The chemical problem on this shikimate kinase from Bacteroidota is to satisfy two kinds of surface with one small protein. Its strands offer backbone amides and carbonyls that need hydrogen-bond partners, while the neighbouring helices mix hydrophobic patches with charged side chains. Nothing here has been assayed: the structures are computed, and every effect on binding is a model's prediction.

The target sequence is MGSGKTTIGRIVANYLKSHFYDLDELITIQEKQSVRKIFLEKGEDHFRSIEKNLLALFLKSKKEYVLSAGGGTPCYGNNISIMKQFAKTIYLRLTPDIIFKRLFTQKDQRPIISHLYEEKLFEFISHHLIHRVAFYERAHYTIDVSDKSIAEIALDIHDFLLSL

The starting minibinder, 86 residues long, is MSRRERRRLLRALEEAIHFFARRDRLTPAQRRLFSLAIDRYQYVMMSDEDDEGADAVGPDSSILIRVRPGSEFDRARRRRRRRRRR

Computed backbone of the complex, before any changes:
């Protein structure tokens, strides 16, 4: 719940006097299952279909919001076009090395089982890494967050929003 | 601190953050205060969660923002846009 994207989103919603939403939470509420379980039991394509439909409905139905989403959300189907049509889209970019390091460190608590799962996770991430370049070029704003504090990121977003 | 005290502190920090955010211009000192209010707000928010979710540093992510036309923030944005034309 308290991931960096969620924390930044809550801060931004606070200073906009807006409502904060998290797409994974919305999916979990609708499906009554965690995103992790949906991936494992029904696969990524099924998850992405659910995500796309809920995202489109949400973005069209509300006149104000701060919505956090994963880095893969814009890459599926026509999601990036829908996102840009209804909202200002900000991409929080981490370098590939840091992405792998952070995902690897999270799994390090159980090395033997973690190694097998990590290889499949790395293959999944590797298949999607090539889309990051195209995505950040299409977002309204990209912030390199690799060595920034949450306050610095929140201020960068504030500066961007005021510049519009 | 108590749950009641935490909630009162969070509300005060939210008001301070909003006060700075709705200004179309901040002095360097005000910008530092804005940053400090955000840092303190983050710290208070995370302490109540016992940091169970704070360690989840996932891959890159997206934030989607739709600002309500006519909101206090939208008005601040319009004022800043006018200043840039000077």
């Amino acid at each position: 719940m308290g991931s960096g994207k969620t924390t930044i989103g809550r801060i931004v919603a606070n200073y906009l006097k807006s409502h904060f939403y998290d797409l994974d939470e919305l999916i979990t509420i609708q499906e009554k299952q965690s995103v992790r379980k949906i991936f494992l039991e029904k696969g990524e394509d099924h998850f992405r279909s659910i995500e796309k439909n809920l995202l489109a409905l949400f973005l069209k139905s509300k006149k104000e919001y701060v919505l956090s989403a994963g880095g893969g959300t814009p890459c599926y189907g026509n999601n990036i076009s829908i996102m840009k049509q209804f909202a200002k889209t900000i991409y929080l970019r981490l370098t590939p090395d840091i992405i792998f390091k952070r995902l690897f460190t999270q799994k390090d608590q159980r090395p033997i089982i973690s190694h097998l799962y990590e290889e499949k996770l790395f293959e999944f991430i590797s298949h999607h890494l090539i889309h990051r370049v195209a995505f950040y070029e299409r977002a309204h704003y990209t912030i390199d967050v690799s060595d920034k504090s949450i306050a610095e990121i929140a201020l960068d977003i504030h500066d961007f929003l005021l510049s519009l | 601190m108590s749950r009641r005290e935490r909630r009162r502190l969070l509300r005060a920090l939210e008001e301070a953050i909003h006060f700075f955010a709705r200004r179309d211009r901040l002095t360097p000192a005000q910008r530092r205060l804005f940053s400090l209010a955000i840092d303190r707000y983050q710290y208070v928010m995370m302490s109540d969660e016992d940091d169970e979710g704070a360690d989840a540093v996932g891959p890159d992510s997206s934030i989607l923002i739709r600002v309500r036309p006519g909101s206090e923030f939208d008005r601040a944005r319009r004022r800043r846009r006018r200043r840039r034309r000077r």

The binder's first helix lies against target N14, Y15 and K17, its second against target I11 and the helix running from I150, and its third against target L162 and L164. Binder residues 61 to 66 form a strand that hydrogen-bonds to target strands on both sides. Substitutions are always in the binder, and each variant is built on and compared with the template, the best design so far.

S61->Y in the strand, with F73->I in the third helix, is predicted to impair binding severely. The tyrosine keeps serine's backbone bond to target L92 and adds interactions around K5 and G70, but the isoleucine gives up phenylalanine's contacts with target H158 and L161, and the binder shifts position. Crowding at 61 or lost hydrophobic cover at 73 could be responsible.

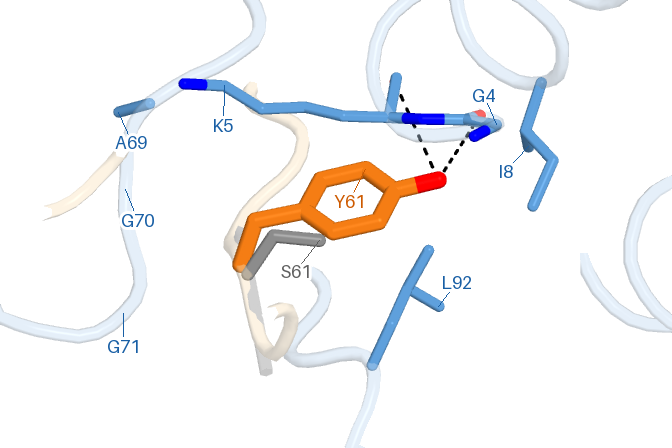
S61->Y near target K5, G70 and L92, with the old side chain in gray, the new one in orange and target residues in blue. These views use one predicted model apiece and draw its polar contacts as dashes; some don't hold up in repeat predictions, and the text doesn't count them.

With S61->A and, in the loop after the strand, R68->P, predicted affinity decreases sharply. The complex cannot be modelled reliably, so there are no new contacts to read. Proline cannot make arginine's salt bridge to target E64 and restricts the backbone, but the loss of the serine hydroxyl may matter too.

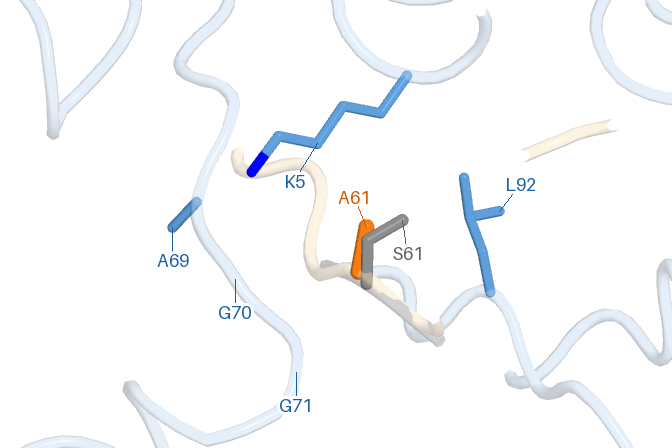
S61->A beside target K5, A69 and L92.

A37->V and Q42->T, both in the second helix, are predicted to improve binding greatly. Threonine retains glutamine's contact with target I150 and adds T7, a site its short, branched side chain may suit. Neither alanine nor valine at 37 touches the target consistently, so any contribution there is probably indirect. Binder H18 also gains hydrogen bonds to the backbone of target N14 and Y15. The credit cannot be divided, and both substitutions enter the template.

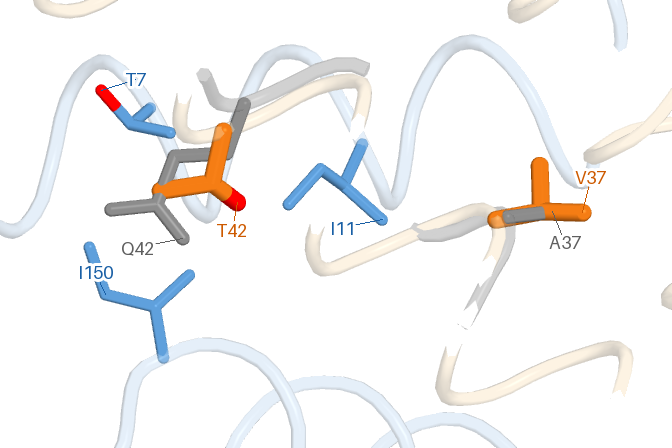
Q42->T and A37->V, with target T7, I11 and I150.

The variant carrying T42->L and, just before the strand, D60->T is expected to be a much weaker binder. It has no dependable placement on the target. Leucine replaces the threonine beside target T7 and I150, while position 60 loses the carboxylate that paired with target R132. Either change could be disruptive.

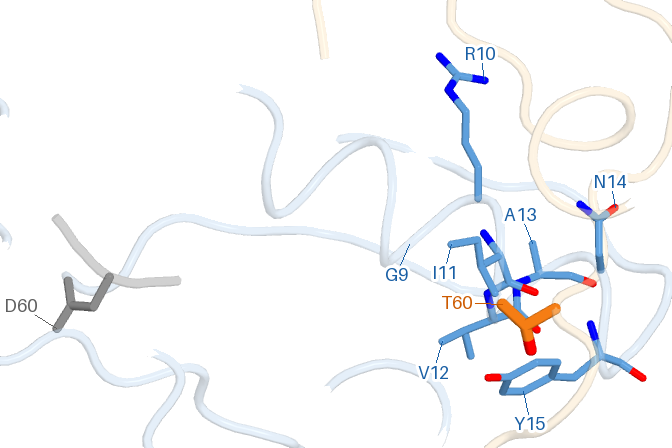
D60->T, with the variant laid onto the earlier design's pose and target G9 through Y15 drawn.

H18->Q in the first helix, together with S61->N, is predicted to bind far worse. Asparagine keeps serine's contacts with target K5 and L92. Glutamine hydrogen-bonds to target N14 but lacks histidine's bonds to the backbone of N14 and Y15. Nearby, target K17 loses its salt bridge to binder E15 and ends up close to the like charge of binder R22. That points toward the first helix without clearing the asparagine.

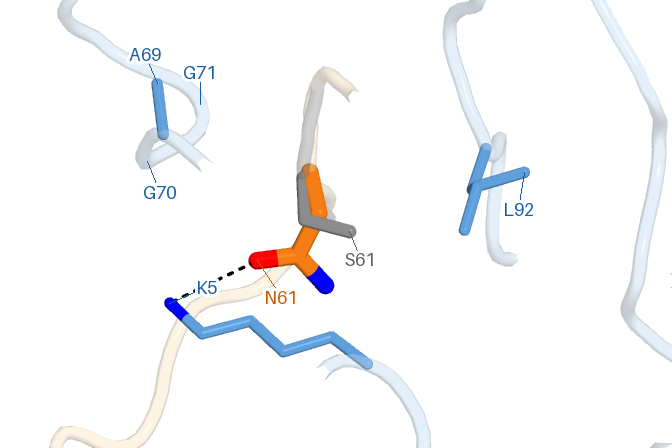
S61->N alongside target K5, G70 and L92.

F34->L in the second helix and I65->F in the strand are predicted to impair binding heavily. Position 34 leaves target Y15, L155 and H158 for F124, and the binder moves, separating its I38 from target I11. The ring at 65 reaches further target residues, including L16, F160 and L164, but may need more room than the original arrangement allows. A wider spread of contacts does not guarantee a better fit.

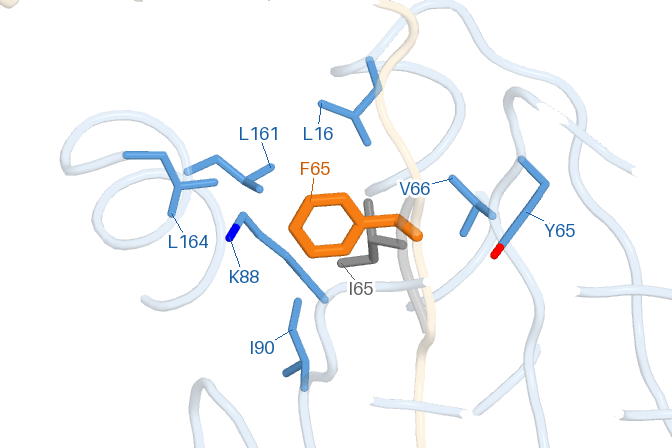
I65->F among target L16, V66, I90, L161 and L164.

For S35->K in the second helix with I65->V, predicted affinity increases. Serine only grazed target A151 and L155, whereas lysine rests against both, presumably through the hydrocarbon part of its side chain. Valine gives up target V12 and I90 but holds V66, L161 and the backbone bond to K88. Better helix packing, an easier fit in the strand or both may explain the gain, and the pair joins the template.

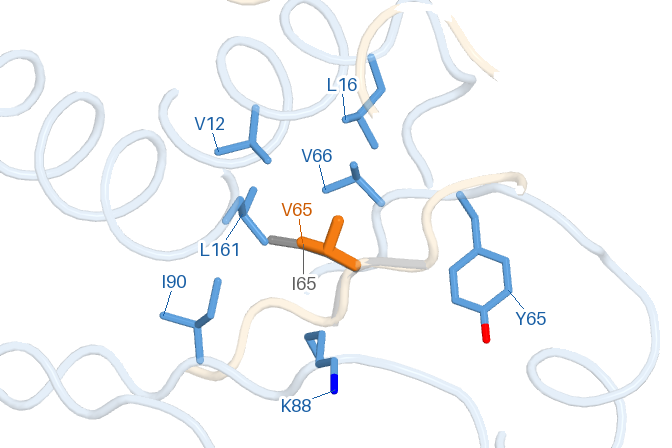
I65->V with target V12, V66, K88, I90 and L161.

S61->E and L64->V, both in the strand, leave predicted binding essentially unchanged. Glutamate stays against target K5, with no salt bridge evident, and leans on L92. Valine loses leucine's contacts with target L59, L67, M83 and A87, yet the backbone bond to L67 survives. The template is kept.

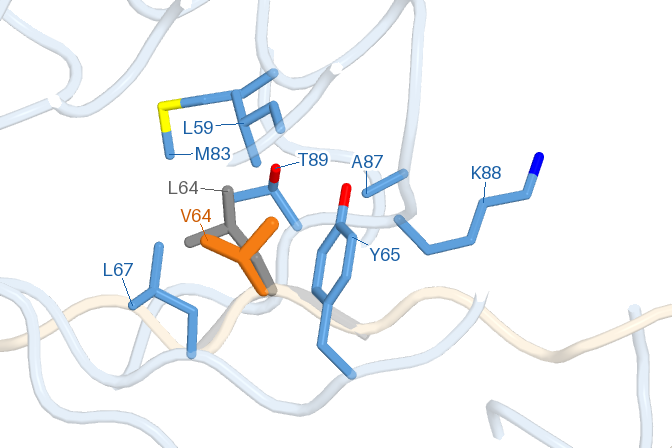
L64->V facing target L59, L67, M83 and A87.

Pairing D39->E in the second helix with L64->V makes no appreciable difference to predicted affinity. The longer acid settles against target A151, which aspartate hardly reached, and binder K35 gains a salt bridge to target E152. Valine again keeps only its backbone bond. Exposed salt bridges often earn little because water competes for both charges.

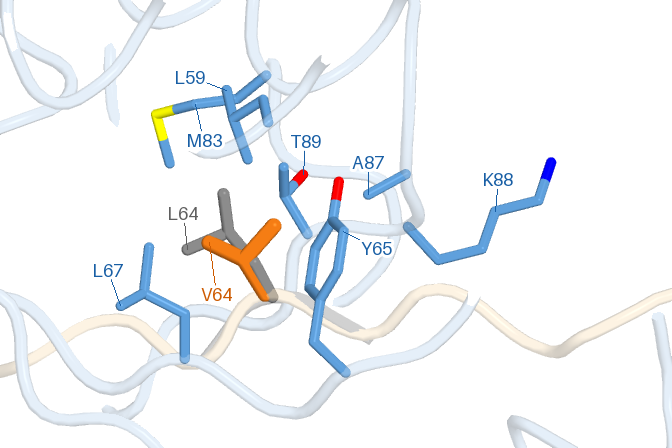
L64->V near target L59, L67 and M83.

The variant with I17->Q in the first helix and T42->H is predicted to bind worse. Histidine touches target T7 and I150, as threonine did. Glutamine trades isoleucine's packing against target N14 and Y15 for a hydrogen bond to N14, and binder H18 loses its bond to the Y15 backbone. A polar amide may be a poor replacement for hydrocarbon beside that aromatic ring.

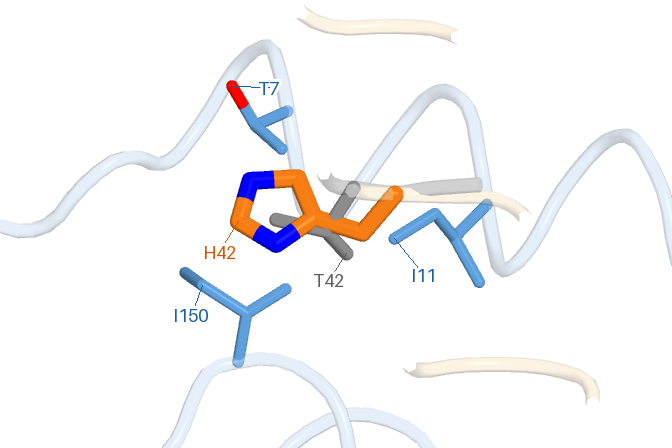
T42->H beside target T7, I11 and I150.

Combined instead with the loop substitution A56->K, T42->H is expected to bind about as well as the template. Histidine keeps the same partners, and lysine merely brushes target G4 and I150, where alanine had no lasting contact. Binder R68 loses its salt bridge to target E64 without evident cost. Histidine thus seems tolerated at 42, which shifts suspicion for the previous result to Q17.

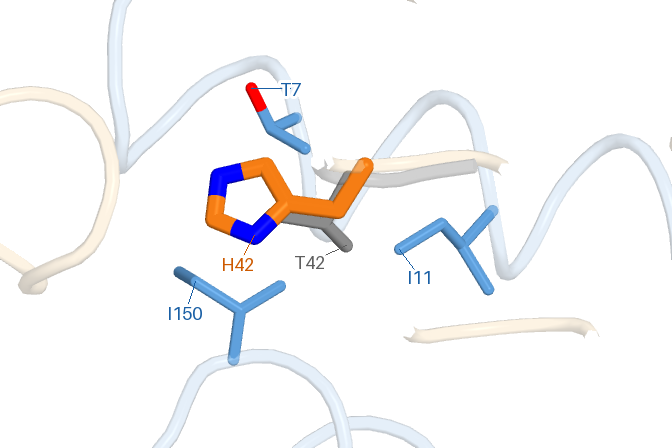
T42->H with target T7, I11 and I150 around it.

G58->S, in the loop before the strand, and L64->V have no clear effect on predicted binding. Neither glycine nor serine engages the target steadily, and valine once more sheds leucine's hydrophobic contacts while staying bonded to target L67. Valine's preference for strand geometry may offset the lost packing.

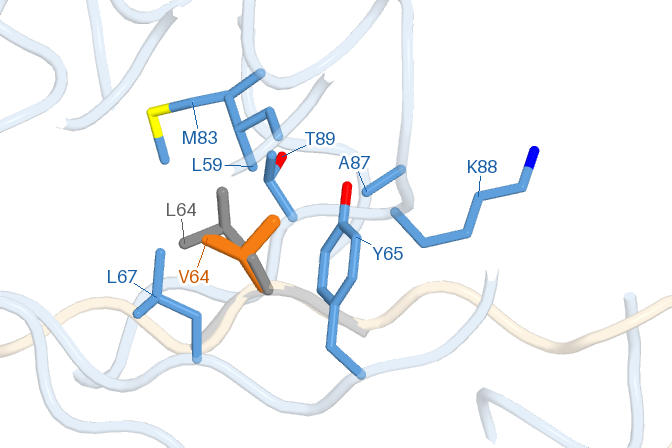
L64->V opposite target L67, M83 and A87.

When I17->Q accompanies S61->E, predicted affinity decreases. Glutamate sits against target K5 and L92 as it did when tolerated earlier. Glutamine bonds to target N14 and this time still touches Y15, but binder H18 again loses its bond to the Y15 backbone. Position 17 is the likelier cause, and merely touching Y15 appears insufficient.

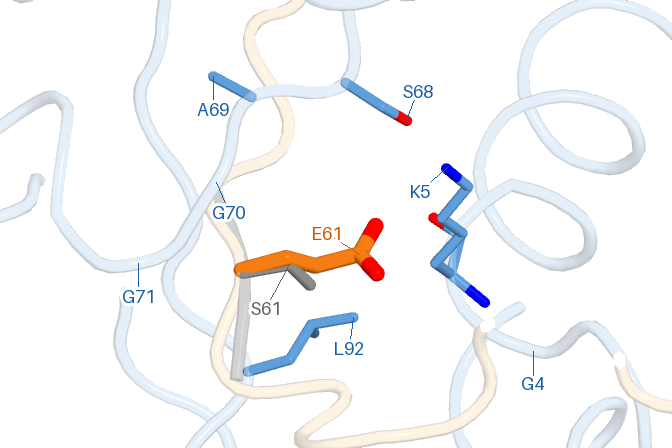
S61->E near target K5, G70 and L92.

D60->P with S61->E is predicted to bind much as the template does. Proline gives up aspartate's salt bridge to target R132 and hydrogen bond to Y91, but keeps the backbone bond to G71 and nestles against Y91, L129 and Y136. Glutamate preserves the contacts with target K5 and L92. Hydrophobic packing seems able to replace the charge pair, so loss of the acid alone is unlikely to explain the variant containing T60.

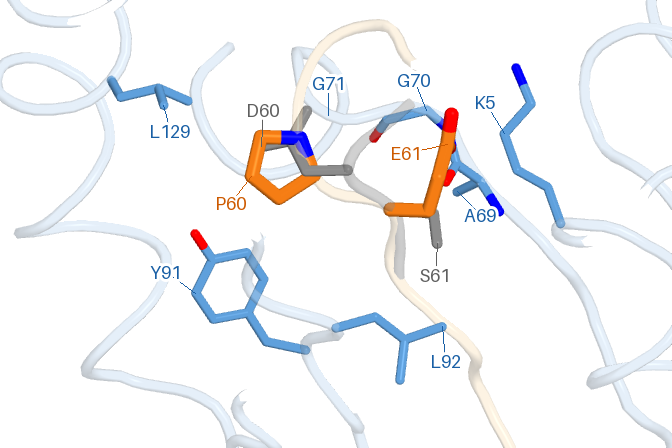
D60->P and S61->E with target K5, G71, Y91, L92 and L129.

Two loop substitutions, D55->Y and S71->F, are predicted to impair binding. Position 55 stays marginal, skimming target I150 instead of S3. Serine at 71 scarcely met target E64, whereas phenylalanine lies against L16. Meanwhile binder V67 loses target L16, F73 loses Y15 and R77 loses L162, so the new ring may be displacing existing contacts.

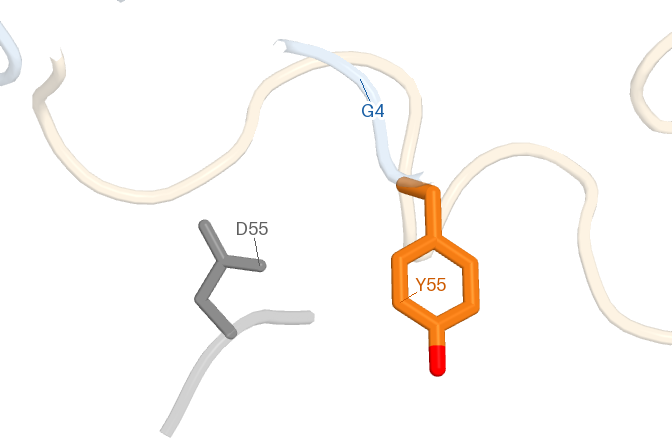
D55->Y near target G4, with the old binder laid onto the new pose.

With V57->I in the loop and L64->V, predicted affinity holds level. Isoleucine just reaches target K5, where valine had no stable contact, and position 64 again retains only its backbone bond to target L67. Repeated tolerance with different partners suggests that leucine's extra reach is dispensable.

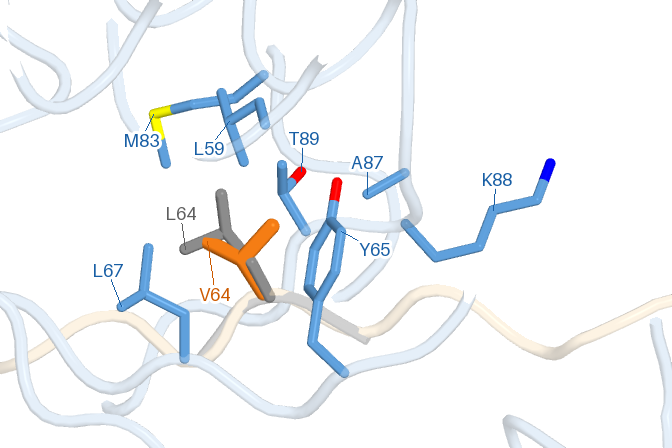
L64->V shown with target L59, L67, M83 and A87.

I17->P, with E49->D in the loop after the second helix, is expected to give a far weaker binder. No trustworthy complex emerges. Proline lacks the amide hydrogen a helix needs and could distort the segment facing target N14 and Y15. Shortening E49 might also disturb its contact with target M1, so the blame remains uncertain.

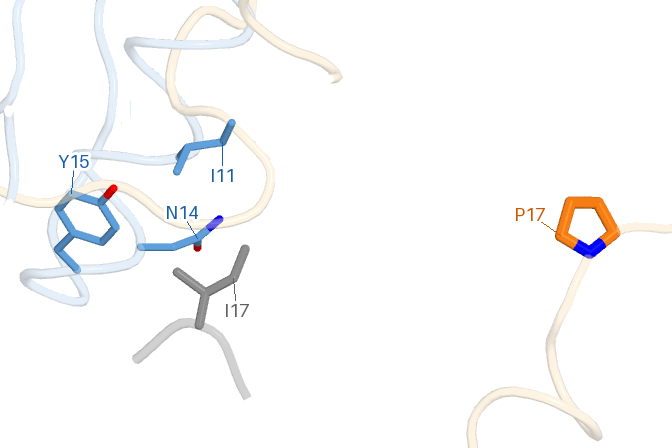
I17->P near target I11, N14 and Y15, with the variant laid onto the earlier design's pose.

The best design overall carries S35->K, A37->V, Q42->T and I65->V. It is predicted to bind far better than the start, with a confidently modelled interface.

Its sequence is MSRRERRRLLRALEEAIHFFARRDRLTPAQRRLFKLVIDRYTYVMMSDEDDEGADAVGPDSSILVRVRPGSEFDRARRRRRRRRRR

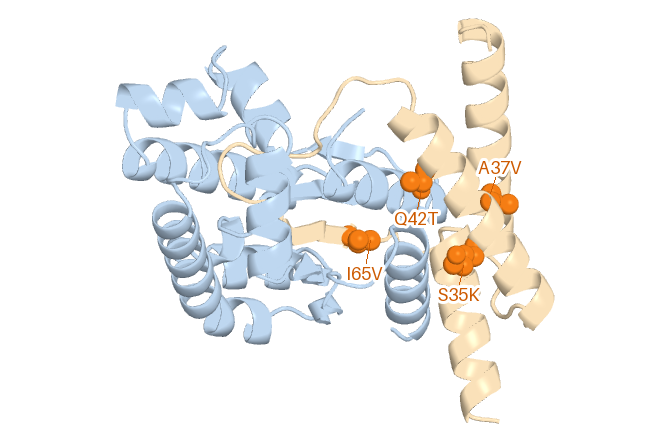
The final complex, with the target in pale blue, the binder in pale orange and side chains that differ from the start as orange spheres.

The predictions favor a binder strand whose backbone pairs with the target's, flanked by helices covering the hydrophobic patches. Within the strand they favor a modest branched side chain at 65 against target V66 and L161, leucine or valine at 64, and serine or glutamate at 61. Position 60 accepts aspartate paired with target R132 or proline against Y91.

On the helices, they favor hydrophobic I17 and hydrogen-bonding H18 at target N14 and Y15, aromatic F34 and F73 around Y15 and the target's last helix, long K35 across target A151 and L155, and threonine or histidine at 42, with V37 alongside. Binder I38 also sits in this interface but was never varied.

The clearest thing to avoid is glutamine at 17. More tentatively, since substitutions always came in pairs, the predictions disfavor proline at 17 or 68, leucine at 42, threonine at 60, alanine or asparagine at 61, new aromatic rings at 55, 61, 65 or 71, and removal of the rings at 18, 34 or 73.